# Stepwise mutation of a minibinder against an XRE family transcriptional regulator

The target was an XRE family transcriptional regulator from Bacillota, possibly a single domain of it: MHLRFIFEALSDLNAPGEYMRYYRQLRGLTTRQLAEKLNIVPATVLAYEQGRFPIPYDIAVLLAEELQISESLLFDDFCVFISAPYTKLLHTVRKSYGLSQIDFAEKADISPSIYAKWESGSRRPSRKMYQQLKAIYSEI

The starting design was a 66-residue minibinder: SLIEQDQNMPPPQTFEGFIEFKREFQAARAQMRREGESSEAIRALEEAYDRNFEAFLKIVERKRRQ

Modelled complex:
């Protein structure tokens, strides 16, 4: 066991990909072995660990299970938002503007049909669209 | 703790504050699970989070004038 080494490395970590790499190594898994467990390619594991691409929400949930760690270590702000009852927040914000779904979607420069799916929960906002929502929500 | 903070602090006032509050809740719940806290204690934390989320929604409702 590398308790001293693990403690020192852990104190330097502050990003999901860094926690992912740290705990993968602690569990004795190669990038190839972890990729097989996640049904992705090893290059993608490496990219997530290096912070080149954000970890998708569903992958972060699977990673937490496989590595036996808290999801909170692997969630960025988007994942935190998706894990909240975001449909209720979407509805509340729109109603606070006094706008229909169509009018709010147009205000936010979002397709009304796509926005309606977000409020119903049948479709999740993308990370790109989260940034647009975040910009509006930050004005609150 | 988050439970102590809930009893003595206002709910989140901004979207950024809410995201941080949710993150803190997730971390606290995970820590309680690792430490073997009772299901009753964890449920109390979850109920405190829910109350703060609802309070935040009411703040959102009051802030907009469009």
């Amino acid at each position: 066991m590398h308790l001293r080494f693990i403690f020192e490395a852990l104190s330097d970590l502050n990003a999901p990909g860094e926690y992912m790499r740290y705990y993968r190594q602690l569990r004795g898994l190669t990038t190839r072995q972890l990729a097989e467990k996640l049904n992705i390619v090893p290059a993608t594991v490496l990219a997530y660990e290096q912070g080149r691409f954000p970890i998708p929400y569903d992958i972060a949930v699977l990673l937490a299970e496989e590595l036996q760690i808290s999801e909170s270590l692997l969630f960025d702000d988007f994942c935190v938002f998706i894990s909240a009852p975001y449909t209720k927040l979407l509805h509340t914000v729109r109603k606070s503007y006094g706008l229909s779904q169509i009018d709010f979607a147009e205000k936010a420069d979002i397709s009304p049909s796509i926005y309606a799916k977000w409020e119903s929960g049948s479709r999740r906002p993308s990370r790109k669209m989260y940034q647009q929502l975040k910009a509006i929500y930050s004005e609150i | 703790s988050l439970i102590e903070q809930d009893q003595n602090m206002p709910p989140p006032q901004t979207f950024e504050g809410f995201i941080e509050f949710k993150r803190e809740f997730q971390a606290a719940r995970a820590q309680m699970r690792r430490e073997g806290e009772s299901s009753e204690a964890i449920r109390a934390l979850e109920e405190a989070y829910d109350r703060n989320f609802e309070a935040f929604l009411k703040i959102v409702e009051r802030k907009r004038r469009q």

All structures and outcomes here were computed predictions, and none was confirmed by experiment.

## Step 1: Arg23→Tyr

As far as binding the target went, Arg23→Tyr was predicted to be detrimental. In the binder's second helix, Arg23 had formed a salt bridge with target Asp77, hydrogen-bonded to the backbone of Phe75 and rested against Val80. Tyrosine touched the target's Ser72 and Val80 but made neither polar interaction, suggesting that a neutral ring was a poor substitute for a positive charge here. The starting design remained the reference, the best sequence so far and the basis for the next step.

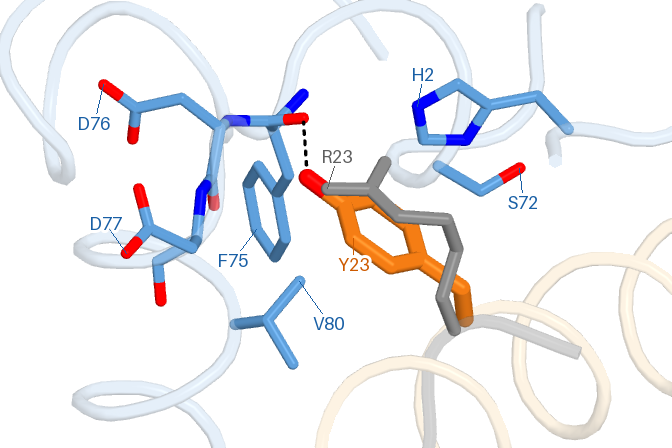
Arg23→Tyr, with the old side chain in gray, the new one in orange and target residues, including Ser72, Phe75, Asp77 and Val80, in blue. These views use one predicted model apiece and draw its polar contacts as dashes; only those that persist from model to model count as bonds in the text.

## Step 2: Phe53→Gln

In the model, Phe53→Gln rendered the binder less sticky toward the target. Phe53, in the binder's third helix, had lain against target Pro85 and Lys88. Glutamine reached only the proline, and binder Glu61 also lost touch with target Thr92. A polar amide probably covered the proline ring and the lysine's hydrocarbon stem less well, and phenylalanine was retained.

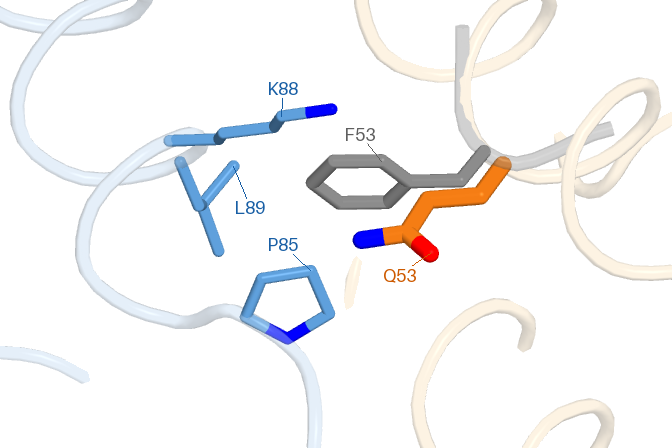
Phe53→Gln beside target Pro85, Lys88 and Leu89.

## Step 3: Glu16→Ile/Phe56→Leu

For the Glu16→Ile/Phe56→Leu variant, predicted affinity fell sharply relative to the reference. Binder Glu16, in the second helix, had hydrogen-bonded to target Ser138, while Phe56, in the third, only grazed target Leu89. The variant could not be placed reliably on the target, so its contacts were unknown. This step alone could not divide the blame, and the pair was dropped.

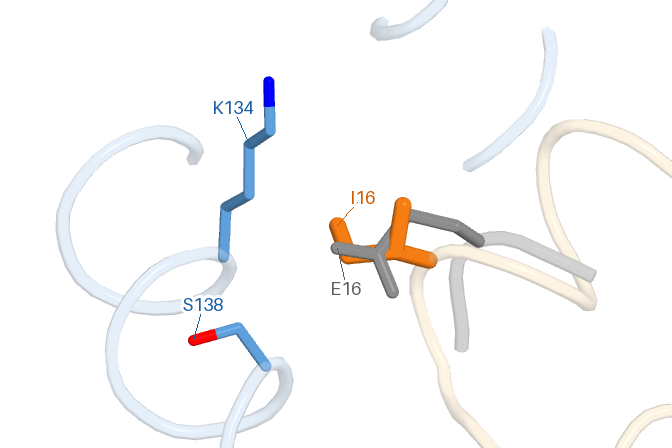
Glu16→Ile near target Lys134 and Ser138.

## Step 4: Phe15→His/Leu57→Trp

Once Phe15→His/Leu57→Trp was in the sequence, computed affinity was far lower. Phe15, in the binder's second helix, had nestled among target Phe81, Leu89, Tyr130 and Tyr137, and Leu57, in the third, had met target Lys88, Leu89 and Thr92. No trustworthy bound arrangement emerged. Histidine's polarity, tryptophan's bulk or both may have disturbed these largely nonpolar contacts. Neither mutation was kept.

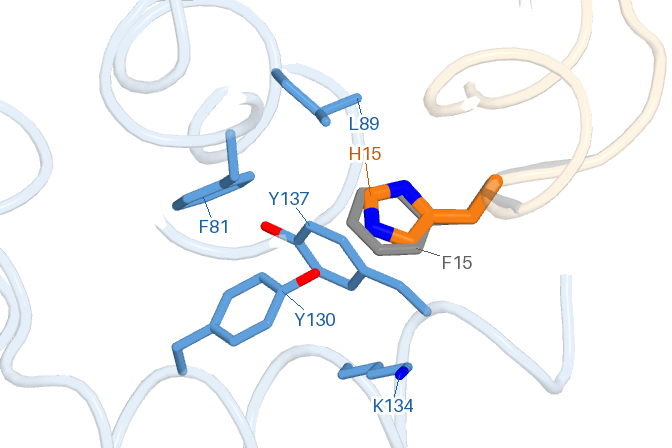
Phe15→His, with the variant laid onto the earlier design's pose, among target Phe81, Leu89, Tyr130, Lys134 and Tyr137.

## Step 5: Phe56→Leu

For target binding, Phe56→Leu alone was predicted to be severely detrimental. Again the binder found no dependable position, so this mutation was sufficient to account for step 3, although the effect of Glu16→Ile remained unknown. The ring's faint contact with target Leu89 did not explain so large a loss. Phe56, which stayed, may have helped hold the binder's helices in place.

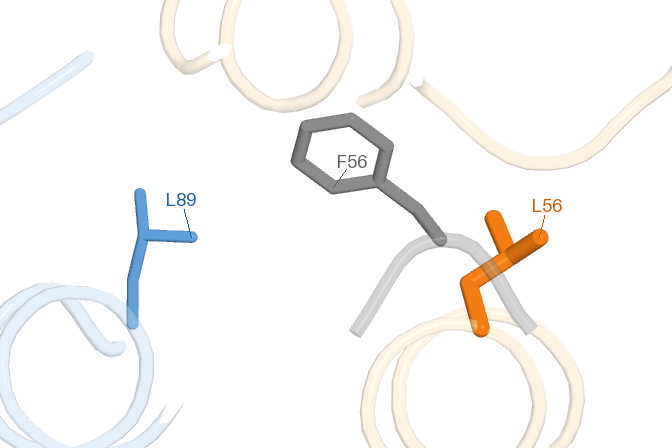
Phe56→Leu next to target Leu89.

## Step 6: Lys22→Arg

Lys22→Arg made the binder stickier toward the target in the prediction. From the binder's second helix, lysine had touched target Val80, Ser83 and Ala84. Arginine stayed against the valine and alanine and donated a hydrogen bond to the serine's backbone, while binder Phe18 and Phe56 settled against target Leu89. Its longer reach and broad guanidinium group plausibly allowed the new bond. This variant became the reference.

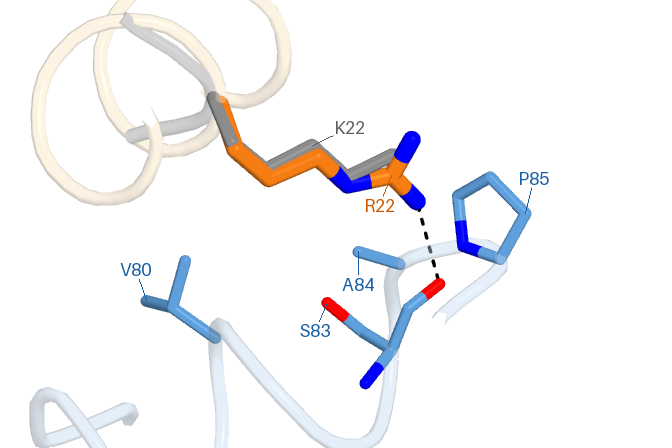
Lys22→Arg alongside target Val80, Ser83, Ala84 and Pro85.

## Step 7: Arg64→Glu

The modelled affinity of the Arg64→Glu variant stayed about level with the reference. Near the end of the binder's third helix, Arg64 had leaned on target Ser96 and Tyr97, whereas glutamate only brushed the serine. New contacts elsewhere may have compensated: binder Leu57 met target Lys88, binder Arg65 met target Tyr97, and binder Lys63 hydrogen-bonded to the backbone of target Ile140. The mutation was not adopted.

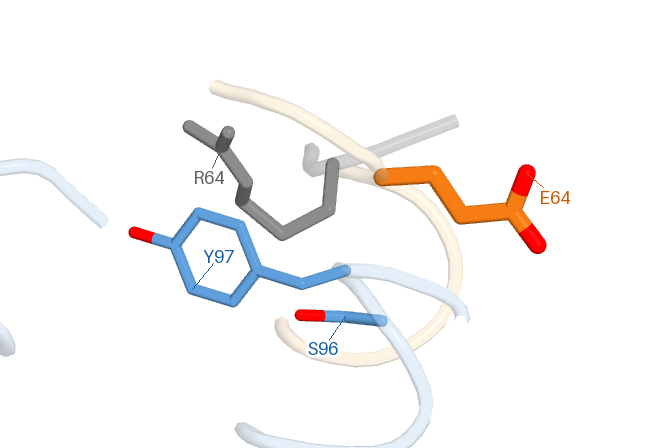
Arg64→Glu beside target Ser96 and Tyr97.

## Step 8: Gln26→Arg/Phe53→Val

With Gln26→Arg/Phe53→Val in place, affinity was expected to be much lower. In the reference, Gln26 of the binder's second helix hydrogen-bonded to target Ser83, and binder Phe53 covered target Pro85 and Lys88. The variant gave no credible complex to inspect. Step 2 made the missing ring a reasonable suspect, but neither mutation was tested alone, and both were discarded.

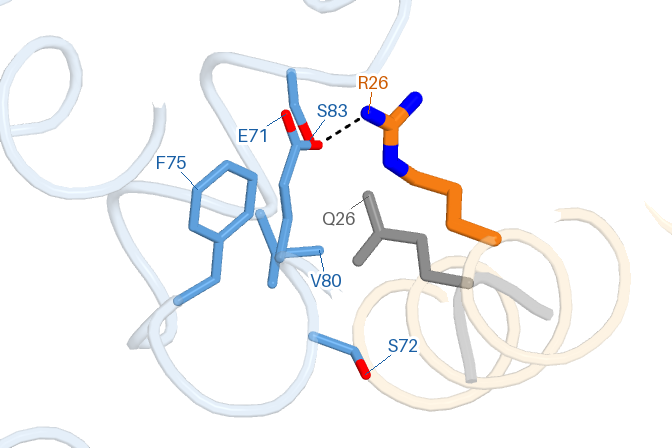
Gln26→Arg near target Glu71, Ser72, Phe75, Val80 and Ser83.

## Step 9: Tyr49→His

In terms of predicted binding, Tyr49→His was neutral. Tyr49, in the binder's third helix, had only skimmed target Ala84 and Pro85, and histidine made no lasting contact. Binder Ala30 reached target Ser70, while binder Phe15 and Phe56 lost touch with target Lys134 and Leu89, respectively. These shifts had little net effect, and the reference stood.

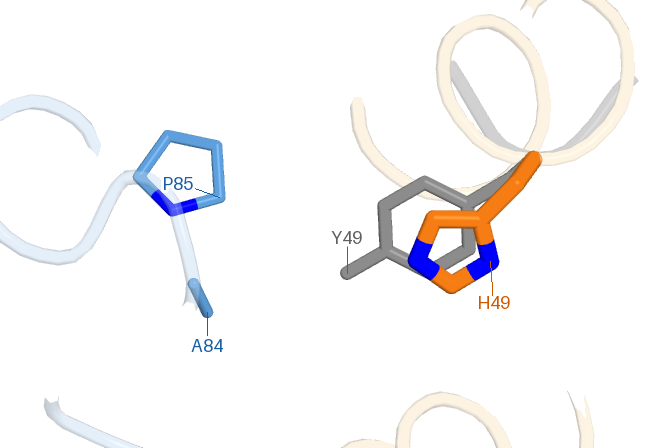
Tyr49→His near target Ala84 and Pro85.

## Step 10: Glu16→Asn/Arg22→Ile

As modelled, Glu16→Asn/Arg22→Ile left the binder less sticky toward the target. Asparagine lost the glutamate's hydrogen bond to target Ser138 and scarcely reached target Lys134. Isoleucine preserved contact with target Val80 and Ala84, but its hydrocarbon side chain could not bond to the Ser83 backbone. Either loss could have mattered, and the pair was set aside.

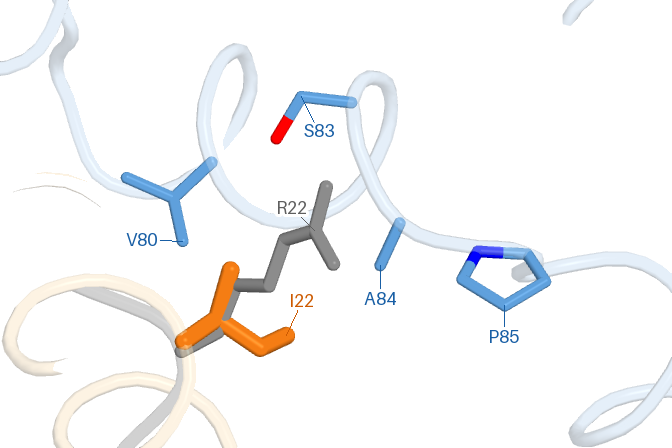
Arg22→Ile beside target Val80, Ser83, Ala84 and Pro85.

## Step 11: Arg34→Leu

For the Arg34→Leu variant, computed affinity held roughly level. Arg34, late in the binder's second helix, had made only glancing contact with target Ser70, and leucine had no regular partner. Binder Arg23 gained a hydrogen bond to the backbone of target Ser72, and binder Ala30 met target Ser70, without evident benefit. The reference was unchanged.

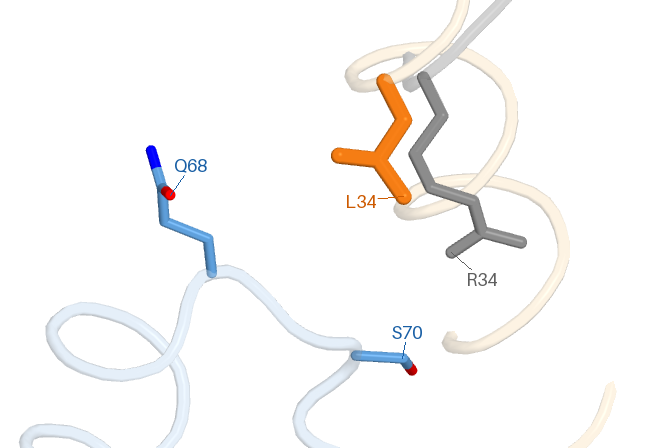
Arg34→Leu near target Gln68 and Ser70.

## Step 12: Arg34→Asp

Once Arg34→Asp was introduced, predicted affinity was essentially unchanged. Aspartate also made no persistent target contact, although binder Arg22 gained a further hydrogen bond to target Ser83. Tolerance of both a nonpolar residue and a reversed charge suggested that position 34 lay outside the working interface. Arginine was left in place.

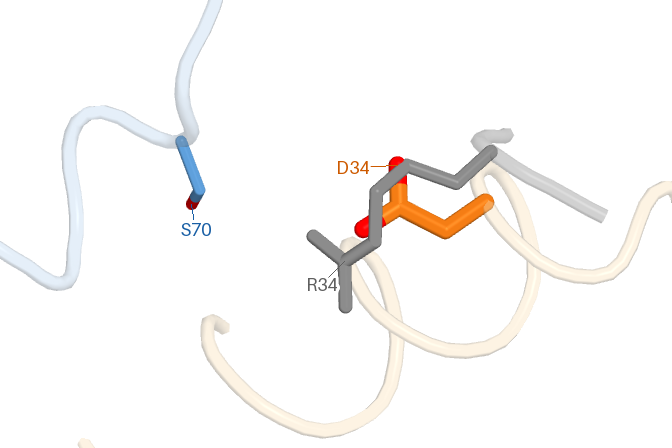
Arg34→Asp near target Ser70.

## Step 13: Gln26→Trp

Where binding was concerned, Gln26→Trp was computed to be detrimental. Tryptophan kept a hydrogen bond to target Ser83 and spread across Glu71, Ser72, Phe75 and Ser83. Elsewhere, binder Phe53 gained target Leu89 and binder Phe15 lost target Lys134. The broader contact did not explain the decline, though the bulky indole may have fitted awkwardly or shielded polar groups from water. It was not carried forward.

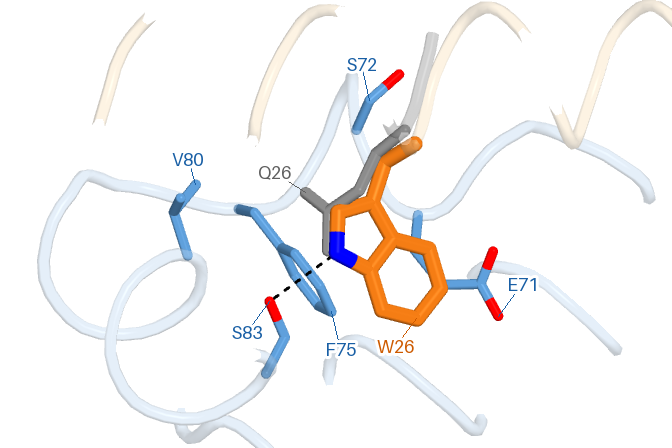
Gln26→Trp among target Glu71, Ser72, Phe75, Val80 and Ser83.

## Step 14: Arg34→Val/Glu54→Gln

In the prediction, Arg34→Val/Glu54→Gln made the binder neither appreciably more nor less sticky. Valine, like the earlier replacements at position 34, did not engage the target. In the binder's third helix, Glu54 had formed a salt bridge with target Lys88, which glutamine only grazed. The bridge therefore seemed dispensable, as ion pairs exposed to water often are. Neither mutation was retained.

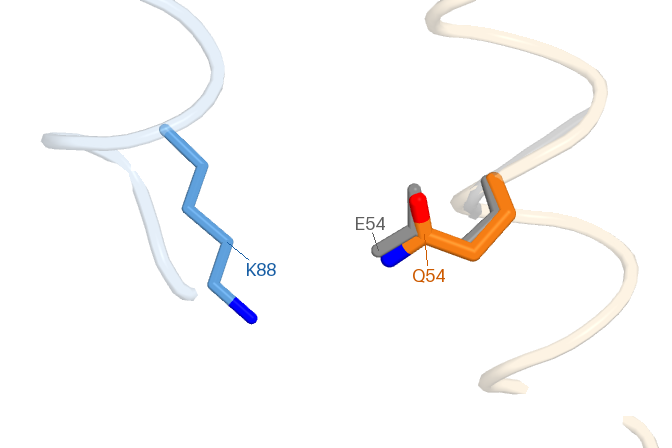
Glu54→Gln next to target Lys88.

## Step 15: Gln26→Leu

For the Gln26→Leu variant, predicted affinity rose above that of the reference. Leucine gave up the hydrogen bond to target Ser83 and lay against target Phe75. Binder Arg22 added a bond to that serine, binder Arg23 bonded to the backbone of target Ser72, and binder Ala30 touched target Ser70. Taken with step 13, this suggested that a medium-sized nonpolar side chain suited the site, leaving the polar work to the neighbouring arginines. The variant became the reference.

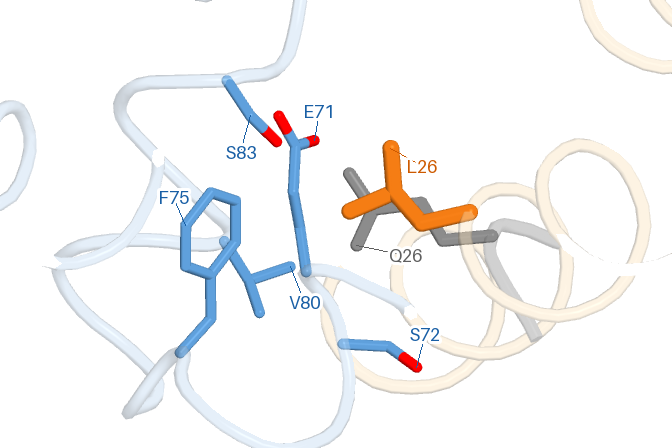
Gln26→Leu among target Glu71, Ser72, Phe75, Val80 and Ser83.

## Step 16: Arg64→Leu

With Arg64→Leu in the sequence, affinity was expected to be higher. Leucine maintained contact with target Ser96 and Tyr97 and added Val93 and Ile140, both of which binder Val60 relinquished. The hydrogen bond between binder Glu16 and target Ser138 also disappeared. Since reversing the charge at position 64 had changed little, this patch apparently rewarded hydrophobic coverage more than either charge. Leu64 joined the reference.

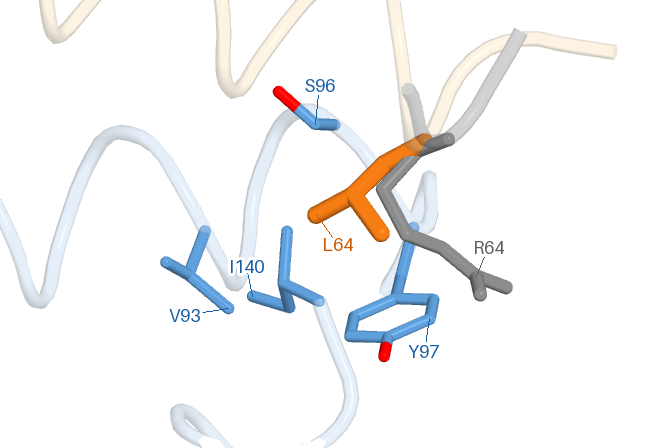
Arg64→Leu beside target Val93, Ser96, Tyr97 and Ile140.

## Step 17: Ser39→Pro

As far as modelled binding went, Ser39→Pro was neutral. Neither residue made sustained contact with the target from this site near the start of the binder's third helix. Proline is often tolerated in a helix's first turn, which may be why it did no evident harm. The reference kept its serine.

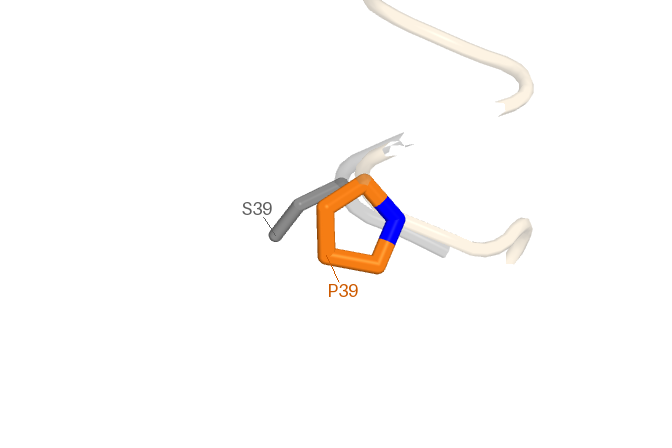
Ser39→Pro, with no target residue close enough to be drawn.

## Step 18: Asp6→Met/Phe21→Gln

Asp6→Met/Phe21→Gln was predicted to render the binder stickier toward the target. Position 6 lay in the binder's first helix and position 21 in its second, and neither consistently touched the target before or after, so contacts did not explain the gain. An effect on the binder's own fold was possible, but neither mutation could be credited separately. Both entered the reference.

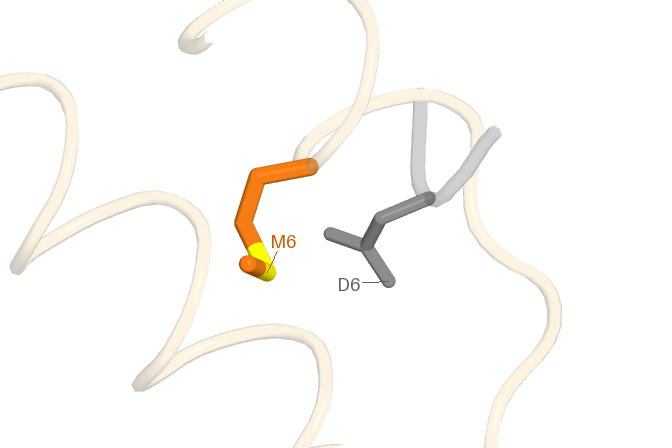
Asp6→Met, with the old binder laid onto the new pose and no target residue near enough to be drawn.

## Step 19: Arg29→Leu

For the Arg29→Leu variant, computed affinity stayed close to that of the reference. Arg29, in the binder's second helix, had only brushed target Glu71, and leucine formed no stable contact. The opposite charges had apparently contributed little despite their proximity. The mutation was not taken up.

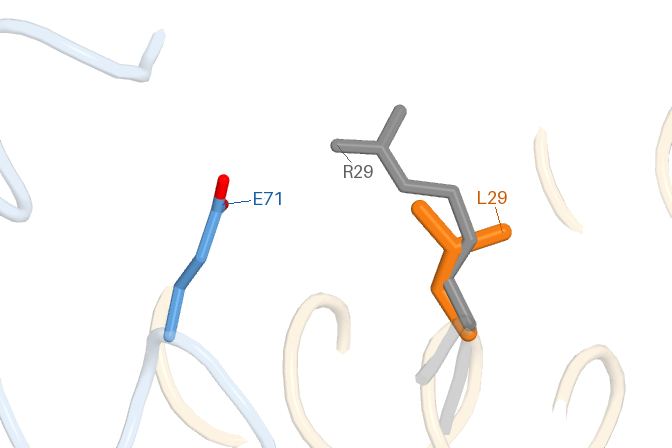
Arg29→Leu near target Glu71.

## The resulting design and what the target wanted

The best design overall was the reference from step 18, carrying Asp6→Met/Phe21→Gln/Lys22→Arg/Gln26→Leu/Arg64→Leu. It was predicted to bind far better than the start, through a confidently modelled interface.

Its sequence was: SLIEQMQNMPPPQTFEGFIEQRREFLAARAQMRREGESSEAIRALEEAYDRNFEAFLKIVERKLRQ

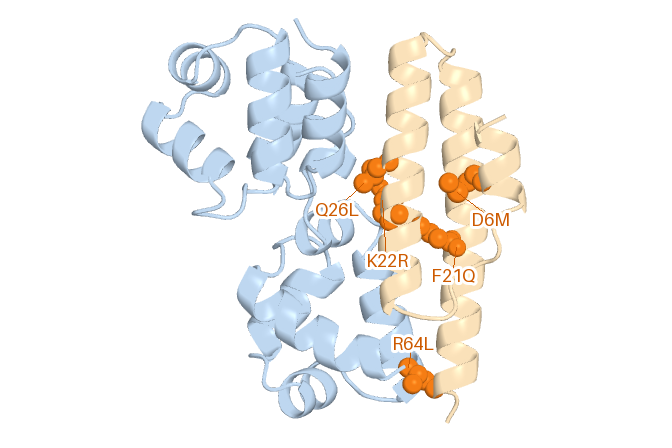
The whole final complex, with the target in pale blue, the binder in pale orange and the side chains that differ from the start as orange spheres.

The predictions favored a largely hydrophobic face built from the binder's second and third helices. On the second, Phe15 occupied the target's aromatic patch around Phe81, Tyr130 and Tyr137, with binder Phe18 and Ile19 extending the nonpolar surface. Arginine was preferred at position 22, for hydrogen bonds to target Ser83, and at 23, for target Asp77 and the nearby loop backbone. Position 26 did best with leucine against target Phe75.

On the third helix, the predictions favored phenylalanine at 53, against target Pro85 and Lys88, and at 56, against target Leu89. Binder Leu57 lay on target Leu89 and Thr92, and leucine at 64 suited target Val93, Tyr97 and Ile140. The mutations tried at binder positions 29, 34, 39, 49 and 54 made little difference, while Met6 with Gln21 helped for reasons the contacts did not reveal.

The predictions argued against giving up the rings at 53 and especially 56, replacing Arg23 with tyrosine, putting tryptophan at 26, or combining histidine at 15 with tryptophan at 57. Matching each side chain's size and chemistry to its patch appeared to count for more than simply adding contacts.